# Designing a minibinder for the DRS1 helicase

The target is the helicase ATP-binding domain of the ATP-dependent RNA helicase DRS1 from Scheffersomyces stipitis.

Target sequence: IPIALLGRDIVAGAVTGSGKTAAYMIPIIERLLYKPSKVASTRVIVLTPTRELAIQVGDVGKKIGQFVNNLNFGLAVGGLNLRQQEQQLKSRPDVVIATPGRLIDHIRNSPSFSIDSLEVLVIDEADRMLDEGFQVELTEILSLIPKNKRQTLLFSATMNTKIQDLIQLSLQRPVRI

Starting binder: SSSERLFTAISPAIKGAAYFDDKEIFEGILSYLEYLIKEVKNKEIRKRLERIYKLAYALYKSQ

Predicted structure:
């Protein structure tokens, strides 16, 4: 976790629940507060395999950020109205929690949404995302953000061959914890 | 500079966990602080982290 503050890419094994989310979100919030943006910009994306996990991650972020000034979260998940999410994302929240397919939909189809300012990408429950069939979407997202332009945090319960391939595609010289 | 990054979000996070009475978030904060205390080399930074840990732990136990 302190390594996340130093800007290194991270691969971590299973840690379940709101404690895991709090543990990675705190150093992300420290980064956002240390160098505040002059204008509203989305600097962090958290990818999750499901709408339900994205909501849970957002709830943790809102709770630990309750007393942090000018910290905004957005949600980009399937099963909810695309136009309503587009309006939320127009405000350029600091952190967007998303499922991969809906994130790609917004990148393609929401002109006021941009990932050009992205600094941190979190891939949460990466093994489950691959099990849900998001490999093509993940590859596309990673191609849009060069890995030397972002810090990547990857969390996975299992470290099979598919996860090792994703690590090579997405991370640079990661620290394994 | 990097030491300043350690302290801006921790206190608000503790306040948030206490405000919402969320034990899992508290446990995550405590785990984060334990890791920082173990890894930080600077004696003054570690002492400050230890004081913050004691406060967070007391709030956690009072939940």
């Amino acid at each position: 976790i302190p390594i996340a503050l130093l800007g290194r890419d991270i691969v971590a094994g299973a840690v379940t629940g709101s404690g895991k989310t709090a543990a990675y979100m705190i150093p992300i919030i420290e980064r956002l507060l240390y160098k505040p943006s002059k204008v509203a910009s989305t600097r962090v994306i958290v990818l999750t395999p499901t709408r339900e996990l994205a909501i849970q991650v957002g709830d943790v972020g809102k709770k630990i950020g309750q007393f942090v000034n000018n910290l905004n979260f957005g949600l980009a998940v399937g099963g909810l109205n695309l136009r309503q999410q587009e309006q939320q994302l127009k405000s350029r929240p600091d952190v967007v929690i998303a499922t991969p397919g809906r994130l790609i939909d917004h990148i393609r189809n929401s002109p006021s949404f941009s990932i050009d300012s992205l600094e941190v990408l979190v891939i949460d429950e990466a093994d489950r995302m691959l099990d849900e069939g998001f490999q093509v979407e993940l590859t596309e997202i990673l191609s849009l953000i060069p890995k030397n332009k972002r810090q990547t945090l990857l969390f996975s319960a299992t470290m099979n061959t598919k996860i090792q391939d994703l690590i090579q595609l997405s991370l640079q010289r990661p620290v394994r914890i | 500079s990097s030491s300043e990054r350690l302290f801006t979000a921790i206190s608000p996070a503790i306040k948030g966990a206490a405000y919402f009475d969320d034990k899992e978030i508290f446990e995550g904060i405590l785990s984060y602080l334990e890791y920082l205390i173990k890894e930080v080399k600077n004696k003054e930074i570690r002492k400050r982290l230890e004081r913050i840990y004691k406060l967070a732990y007391a709030l956690y136990k009072s939940q």

All structures and effects on binding described here are computed, not measured.

## K15R + A58S

Problem: How does the starting binder respond to K15R + A58S?

Solution: The mutant is predicted to bind better and becomes the incumbent. Arg15, in the binder's first helix, lies against target Phe67 as lysine did, and its flat guanidinium group may suit the aromatic ring better. Position 58, in the third helix, has no lasting target contact either way. Binder Glu24 loses its hydrogen bond to target Ser18, so the contacts do not clearly explain the gain.

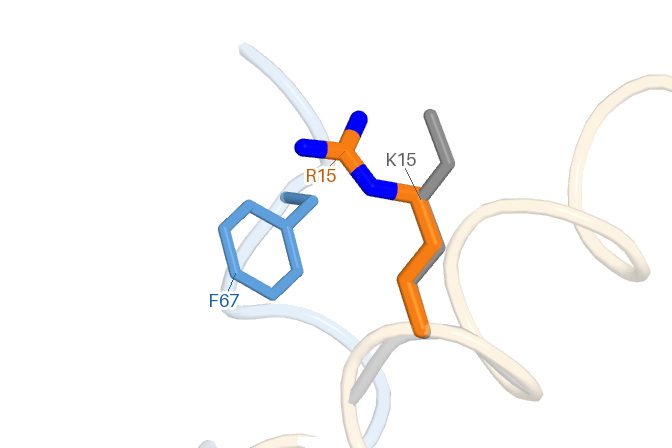
K15R beside target Phe67, with the old side chain gray, the new one orange and target residues blue. Throughout, dashed lines are the polar contacts of just the one model drawn; a bond that most other predictions lack is treated as absent in the text.

## L6A + Y35H

Problem: What follows from L6A in the first helix and Y35H in the second?

Solution: Predicted affinity is far lower, and the incumbent stands. Binder Leu6 only grazed target Glu30, while Tyr35 rested on target Pro2. Aromatic rings pack well against proline, and the smaller, more polar histidine may do so poorly. The mutant has no reliable docked model in which to check this.

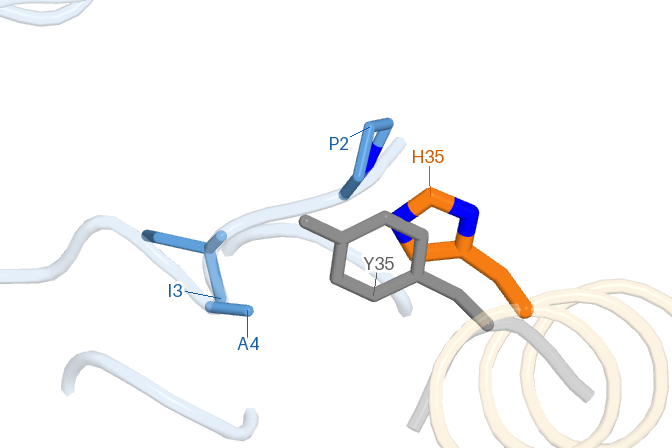
Y35H overlaid on the incumbent's pose, near target Pro2, Ile3 and Ala4.

## A13S + E39K

Problem: What happens with A13S + E39K?

Solution: The pair is predicted to weaken binding sharply and is discarded. Binder Ala13 nestles against target Ile26 and Ile64, whereas Glu39 makes no regular contact. The mutant cannot be placed with confidence. A hydroxyl between greasy side chains is a plausible cost, though the charge reversal at 39 could also matter.

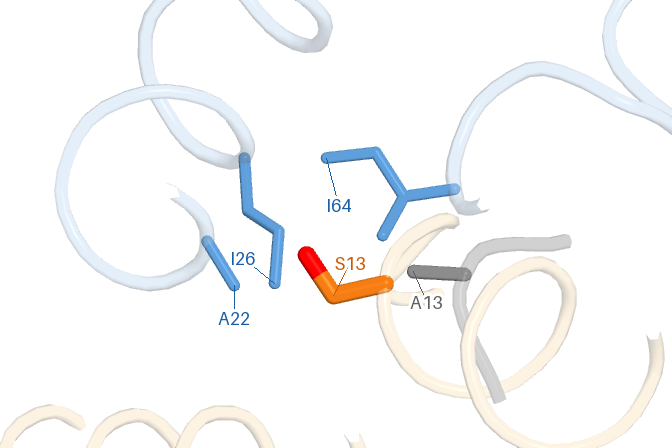
A13S overlaid on the incumbent's pose, with target Ala22, Ile26 and Ile64.

## A9I + I25A

Problem: A9I enlarges one side chain and I25A shrinks another; how does the mutant fare?

Solution: It underperforms in silico and is set aside. Binder Ala9 packed against target Ile29 and Glu30, with a backbone hydrogen bond to the latter. Ile25, in the second helix, met target Val60, Lys63 and Ile64. The binder now docks differently, and neither replacement keeps a steady contact. Crowding at 9, lost hydrophobic packing at 25, or both may be responsible.

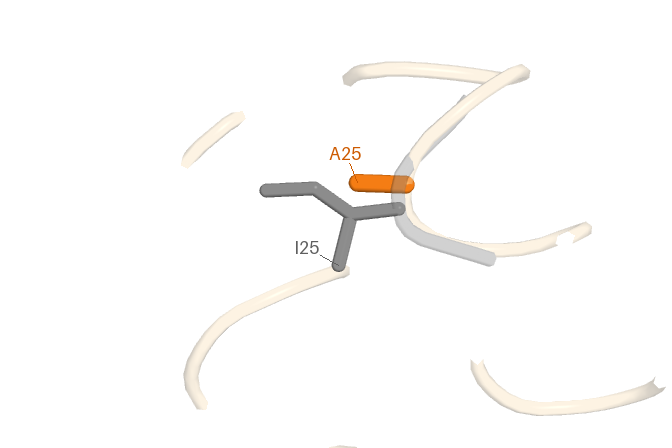
I25A with the incumbent overlaid on the mutant's pose and no target residue near enough to draw.

## P12F + G16A + E50R

Problem: What is the effect of P12F + G16A + E50R?

Solution: Together they are predicted to strengthen binding, and all three carry forward. Binder Phe12 keeps proline's partners, target Phe67 and Val68, while offering a broader hydrophobic surface. Ala16 packs against target Lys63 and Ile64, where glycine only skimmed Lys63 and Phe67. Both substitutions should also favor a regular first helix. Arg50, in the third helix, makes no stable contact.

Target Glu30 also changes partners, losing hydrogen bonds to binder Phe7 and Thr8 but gaining a salt bridge and, through its backbone, a hydrogen bond with binder Arg5. No single substitution can be credited.

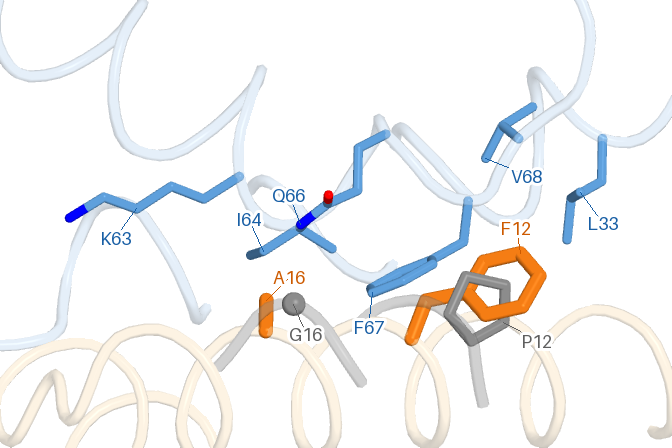
P12F and G16A among target residues including Lys63, Ile64, Phe67 and Val68.

## A13T + I25A

Problem: How does A13T + I25A compare with the incumbent?

Solution: It is predicted to bind much worse and is dropped. Binder Thr13 still meets target Ile26 and Ile64, but brings a polar, branched side chain. Ala25 merely brushes target Ser18, Gly19 and Ala22, giving up isoleucine's packing against Ala22, Val60 and Lys63. Binder Ala16 trades target Lys63 for Phe67. Both I25A mutants have lost ground, suggesting that this position needs hydrophobic bulk.

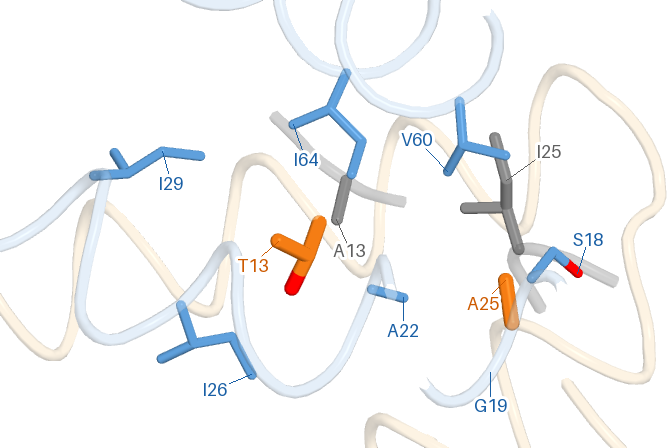
A13T and I25A with target residues including Ala22, Ile26, Val60 and Ile64.

## G28E + Y35H

Problem: What do G28E + Y35H, both in the second helix, do?

Solution: They are predicted to diminish binding greatly, so neither is kept. Binder Gly28 sat in faint contact with target Gly19, Ala22 and Ala23. Glutamate packs against Ser18, Gly19 and Ala22 and hydrogen-bonds to the Ala22 backbone. However, binder His35 loses tyrosine's contacts with target Pro2 and Ile177, and Arg5 loses its hydrogen bond to the target Glu30 backbone. The added contacts may not repay these losses or the cost of confining a charge.

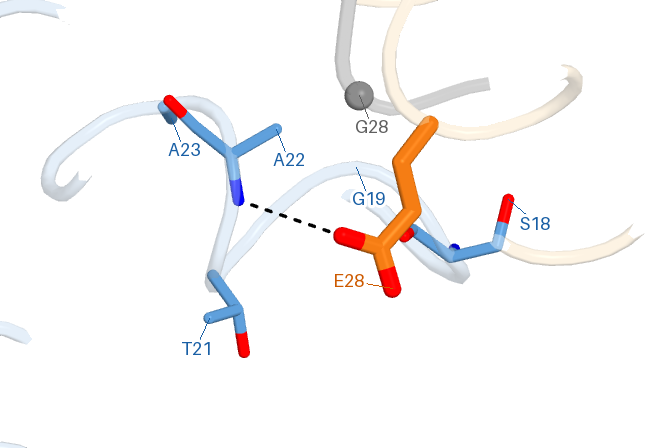
G28E beside target Ser18, Gly19, Thr21, Ala22 and Ala23.

## A13G + F20H + K54R

Problem: Where does A13G + F20H + K54R leave the design?

Solution: Predicted affinity is lower, and the incumbent remains. Binder Gly13 loses target Ile26 and scarcely reaches Ile64. His20 keeps phenylalanine's packing on target Lys63 and adds a hydrogen bond to Gln66, while position 54 stays out of steady contact. Losing the methyl group at 13 is a likely cost, since serine and threonine also appeared in poorer mutants.

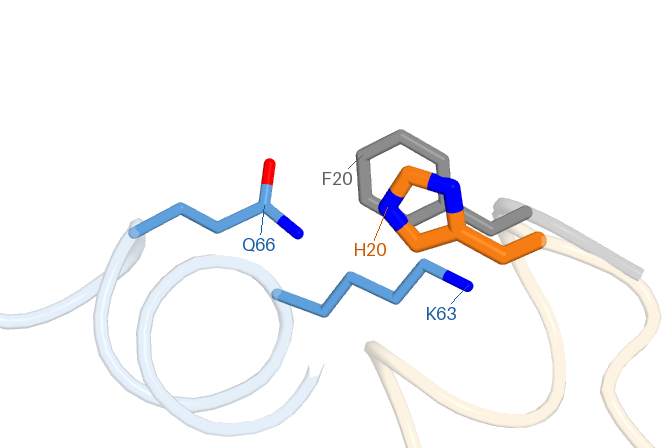
F20H next to target Lys63 and Gln66.

## R5T + E27G

Problem: What comes of R5T + E27G?

Solution: The mutant underperforms badly in silico and is not retained. Binder Thr5 keeps none of arginine's polar links to target Glu30 or its packing on Leu33 and Tyr34. Gly27 loses a marginal contact with target Ser18 and may loosen the second helix. The binder shifts, and its Thr8, Ala9 and Ala16 lose packing against target Leu33, Ile29 and Lys63, respectively. Either substitution could drive the movement.

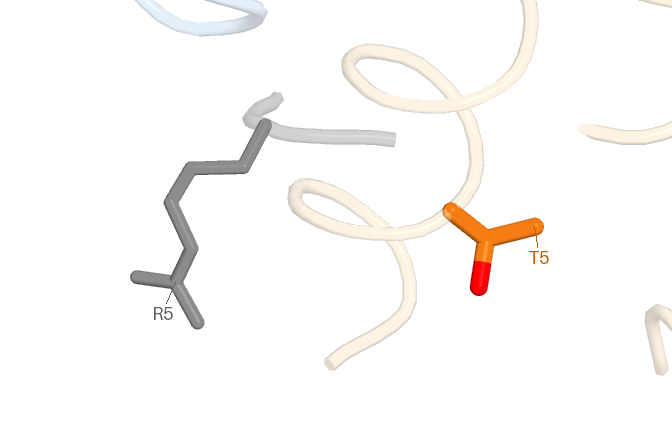
R5T with the incumbent overlaid on the mutant's pose and no target residue within drawing range.

## R15I + V40W

Problem: R15I + V40W introduces two hydrophobic side chains; with what result?

Solution: The pair is predicted to weaken binding severely and is rejected. Binder Arg15 lay against target Phe67, and Val40, in a loop, had no persistent contact. No dependable pose emerges. Isoleucine may lack the reach of lysine or arginine, or the bulky tryptophan may disturb the binder's fold.

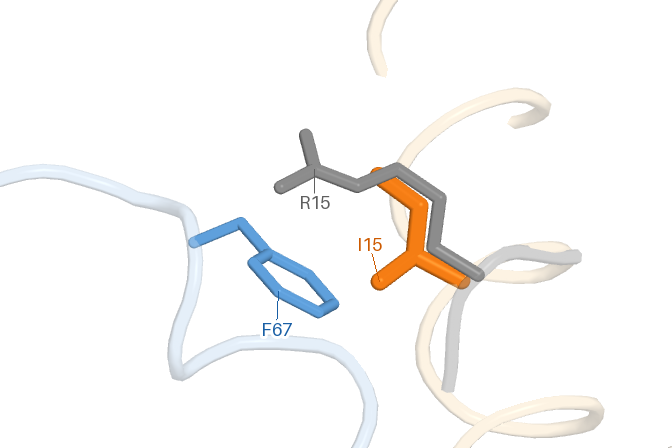
R15I overlaid on the incumbent's pose beside target Phe67.

## R5L + L6H + I29L

Problem: How does R5L + L6H + I29L perform?

Solution: Predicted affinity is essentially unchanged, so the incumbent stays. Binder Leu5 gives up arginine's contacts and only grazes target Pro2. His6 packs on target Glu30 as leucine did, and Leu29 meets target Ile26 more fully than isoleucine. Binder Thr8 and Ala9 gain backbone hydrogen bonds to Glu30, and Phe12 reaches target Ile64. These gains may offset the loss, so Arg5 appears replaceable in some settings.

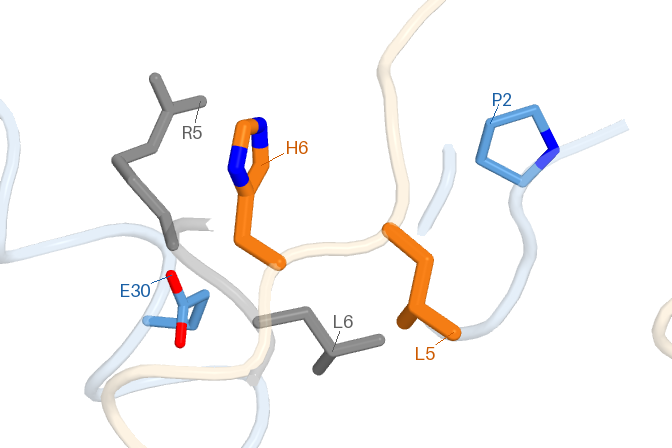
R5L and L6H near target Pro2 and Glu30, with the incumbent overlaid on the mutant's pose.

## G28S + I29A

Problem: What do the neighboring substitutions G28S + I29A bring?

Solution: The mutant is predicted to bind far worse and goes no further. Binder Gly28 lightly touched target Gly19, Ala22 and Ala23, as Ile29 did target Ile26. Without a trustworthy pose, the cause is uncertain: even serine may crowd position 28, or alanine may leave too little packing at 29.

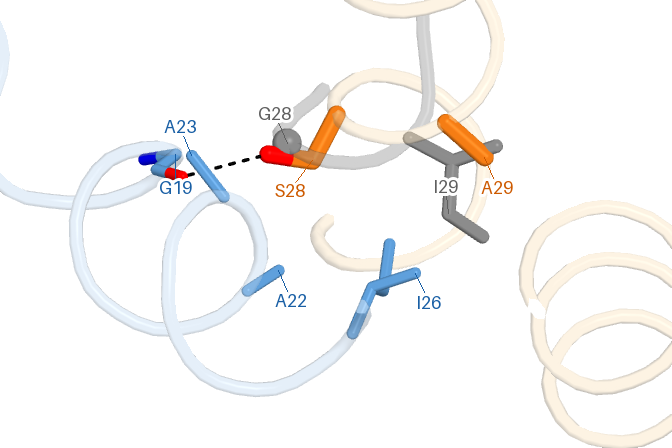
G28S and I29A with target Gly19, Ala22, Ala23 and Ile26.

## A9K + G28R

Problem: How does the design respond to the positive charges of A9K + G28R?

Solution: Predicted affinity falls steeply, and the incumbent is unchanged. Binder Ala9 fitted against target Ile26, Ile29 and Glu30, and Gly28 lay beside target Gly19, Ala22 and Ala23. The mutant's placement is unresolved. Both sites probably lack room, since every enlargement tried at either accompanies a loss.

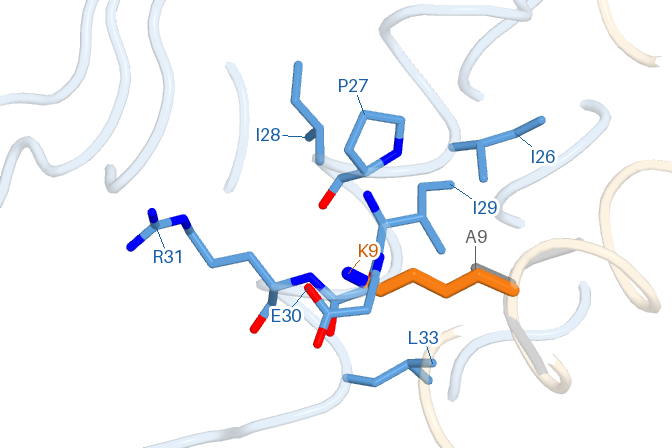
A9K overlaid on the incumbent's pose, with target residues including Ile26, Ile29, Glu30 and Leu33.

## R5E + Y35Q

Problem: What is the outcome of R5E + Y35Q?

Solution: These substitutions are predicted to diminish binding heavily and are left behind. The pose shifts, and binder Glu5 only skims target Glu30, Leu33 and Tyr34, replacing a salt bridge with possible repulsion. Gln35 loses tyrosine's packing on target Pro2 and hardly reaches Ile177. As with histidine, losing the tyrosine ring may contribute.

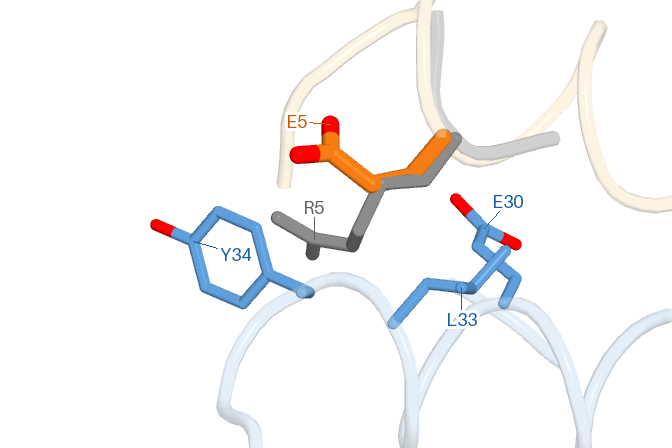
R5E facing target Glu30, Leu33 and Tyr34.

## T8V + F20I + E27P

Problem: What does T8V + F20I + E27P do?

Solution: It underperforms by a wide margin in silico, leaving the incumbent in place. Binder Thr8 rested on target Leu33 and Phe20 on target Lys63, while Glu27 brushed target Ser18. No credible pose is found. Proline may disrupt the second helix, but the other substitutions cannot be cleared.

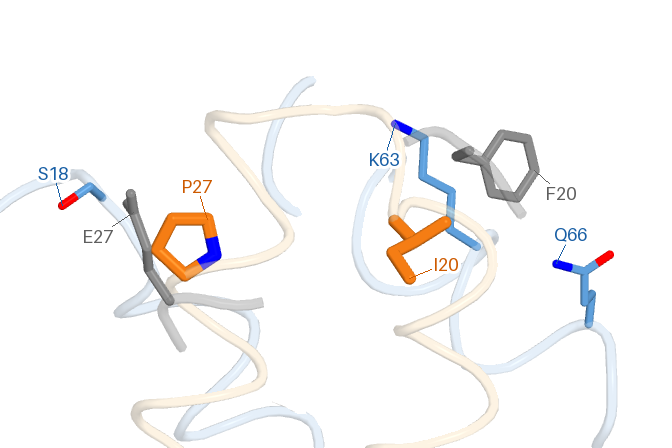
F20I and E27P overlaid on the incumbent's pose, with target Ser18, Lys63 and Gln66.

## Y19Q + I29T

Problem: What results from Y19Q + I29T?

Solution: The pair is predicted to boost binding, and both substitutions are kept. Binder Tyr19 had no steady contact, whereas glutamine's flexible amide hydrogen-bonds to target Gln66. Thr29 packs against target Ile26, which isoleucine only grazed, perhaps because the smaller branched side chain settles more closely. Either could account for the gain, which comes despite binder Arg5 losing its salt bridge with target Glu30.

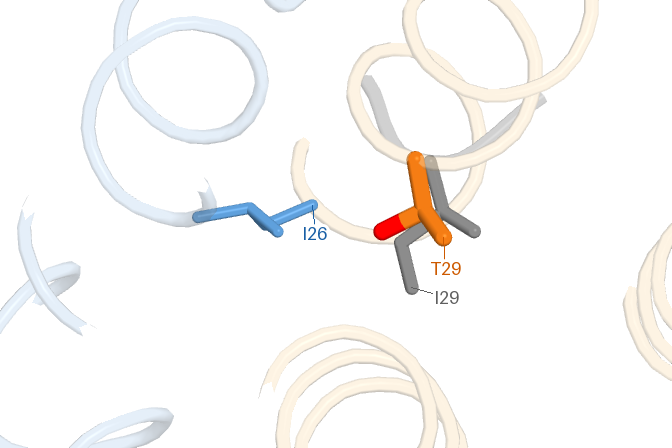
I29T beside target Ile26.

## What this target wants from a binder

The best design carries P12F + K15R + G16A + Y19Q + I29T + E50R + A58S. It is predicted to bind far better than the starting binder, with a confidently modelled interface.

Final binder: SSSERLFTAISFAIRAAAQFDDKEIFEGTLSYLEYLIKEVKNKEIRKRLRRIYKLAYSLYKSQ

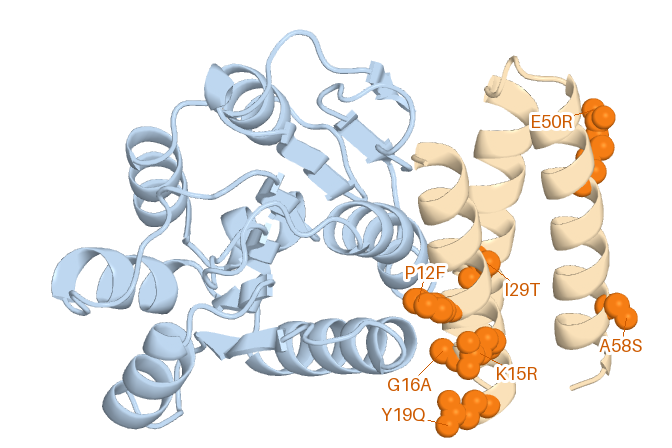
The final complex, with the target pale blue, the binder pale orange and side chains that differ from the start as orange spheres.

The predictions favor a largely hydrophobic interface carried by the binder's first two helices, though no substitution was tested alone. Small alanines suit binder positions 9, 13 and 16, against target Ile26, Ile29, Lys63 and Ile64, and glycine suits 28. Larger side chains fit elsewhere: Phe12 and the long Arg15 on target Phe67, Phe20 on Lys63, Ile25 on Ala22, Val60 and Ile64, and Tyr32 on Ile26 and Pro27. Binder position 29 accepts a medium-sized residue such as threonine or leucine.

Polar links complete the modelled interface: binder Arg5 to the target Glu30 backbone, Gln19 to Gln66, and the untested Asp22 to Lys63.

The predictions argue against enlarging binder positions 9 or 28, making 13 polar or removing its side chain, shrinking 25, placing glutamate or threonine at 5, and putting helix breakers at 27. They also favor keeping Tyr35, although it is not among the final model's steady contacts.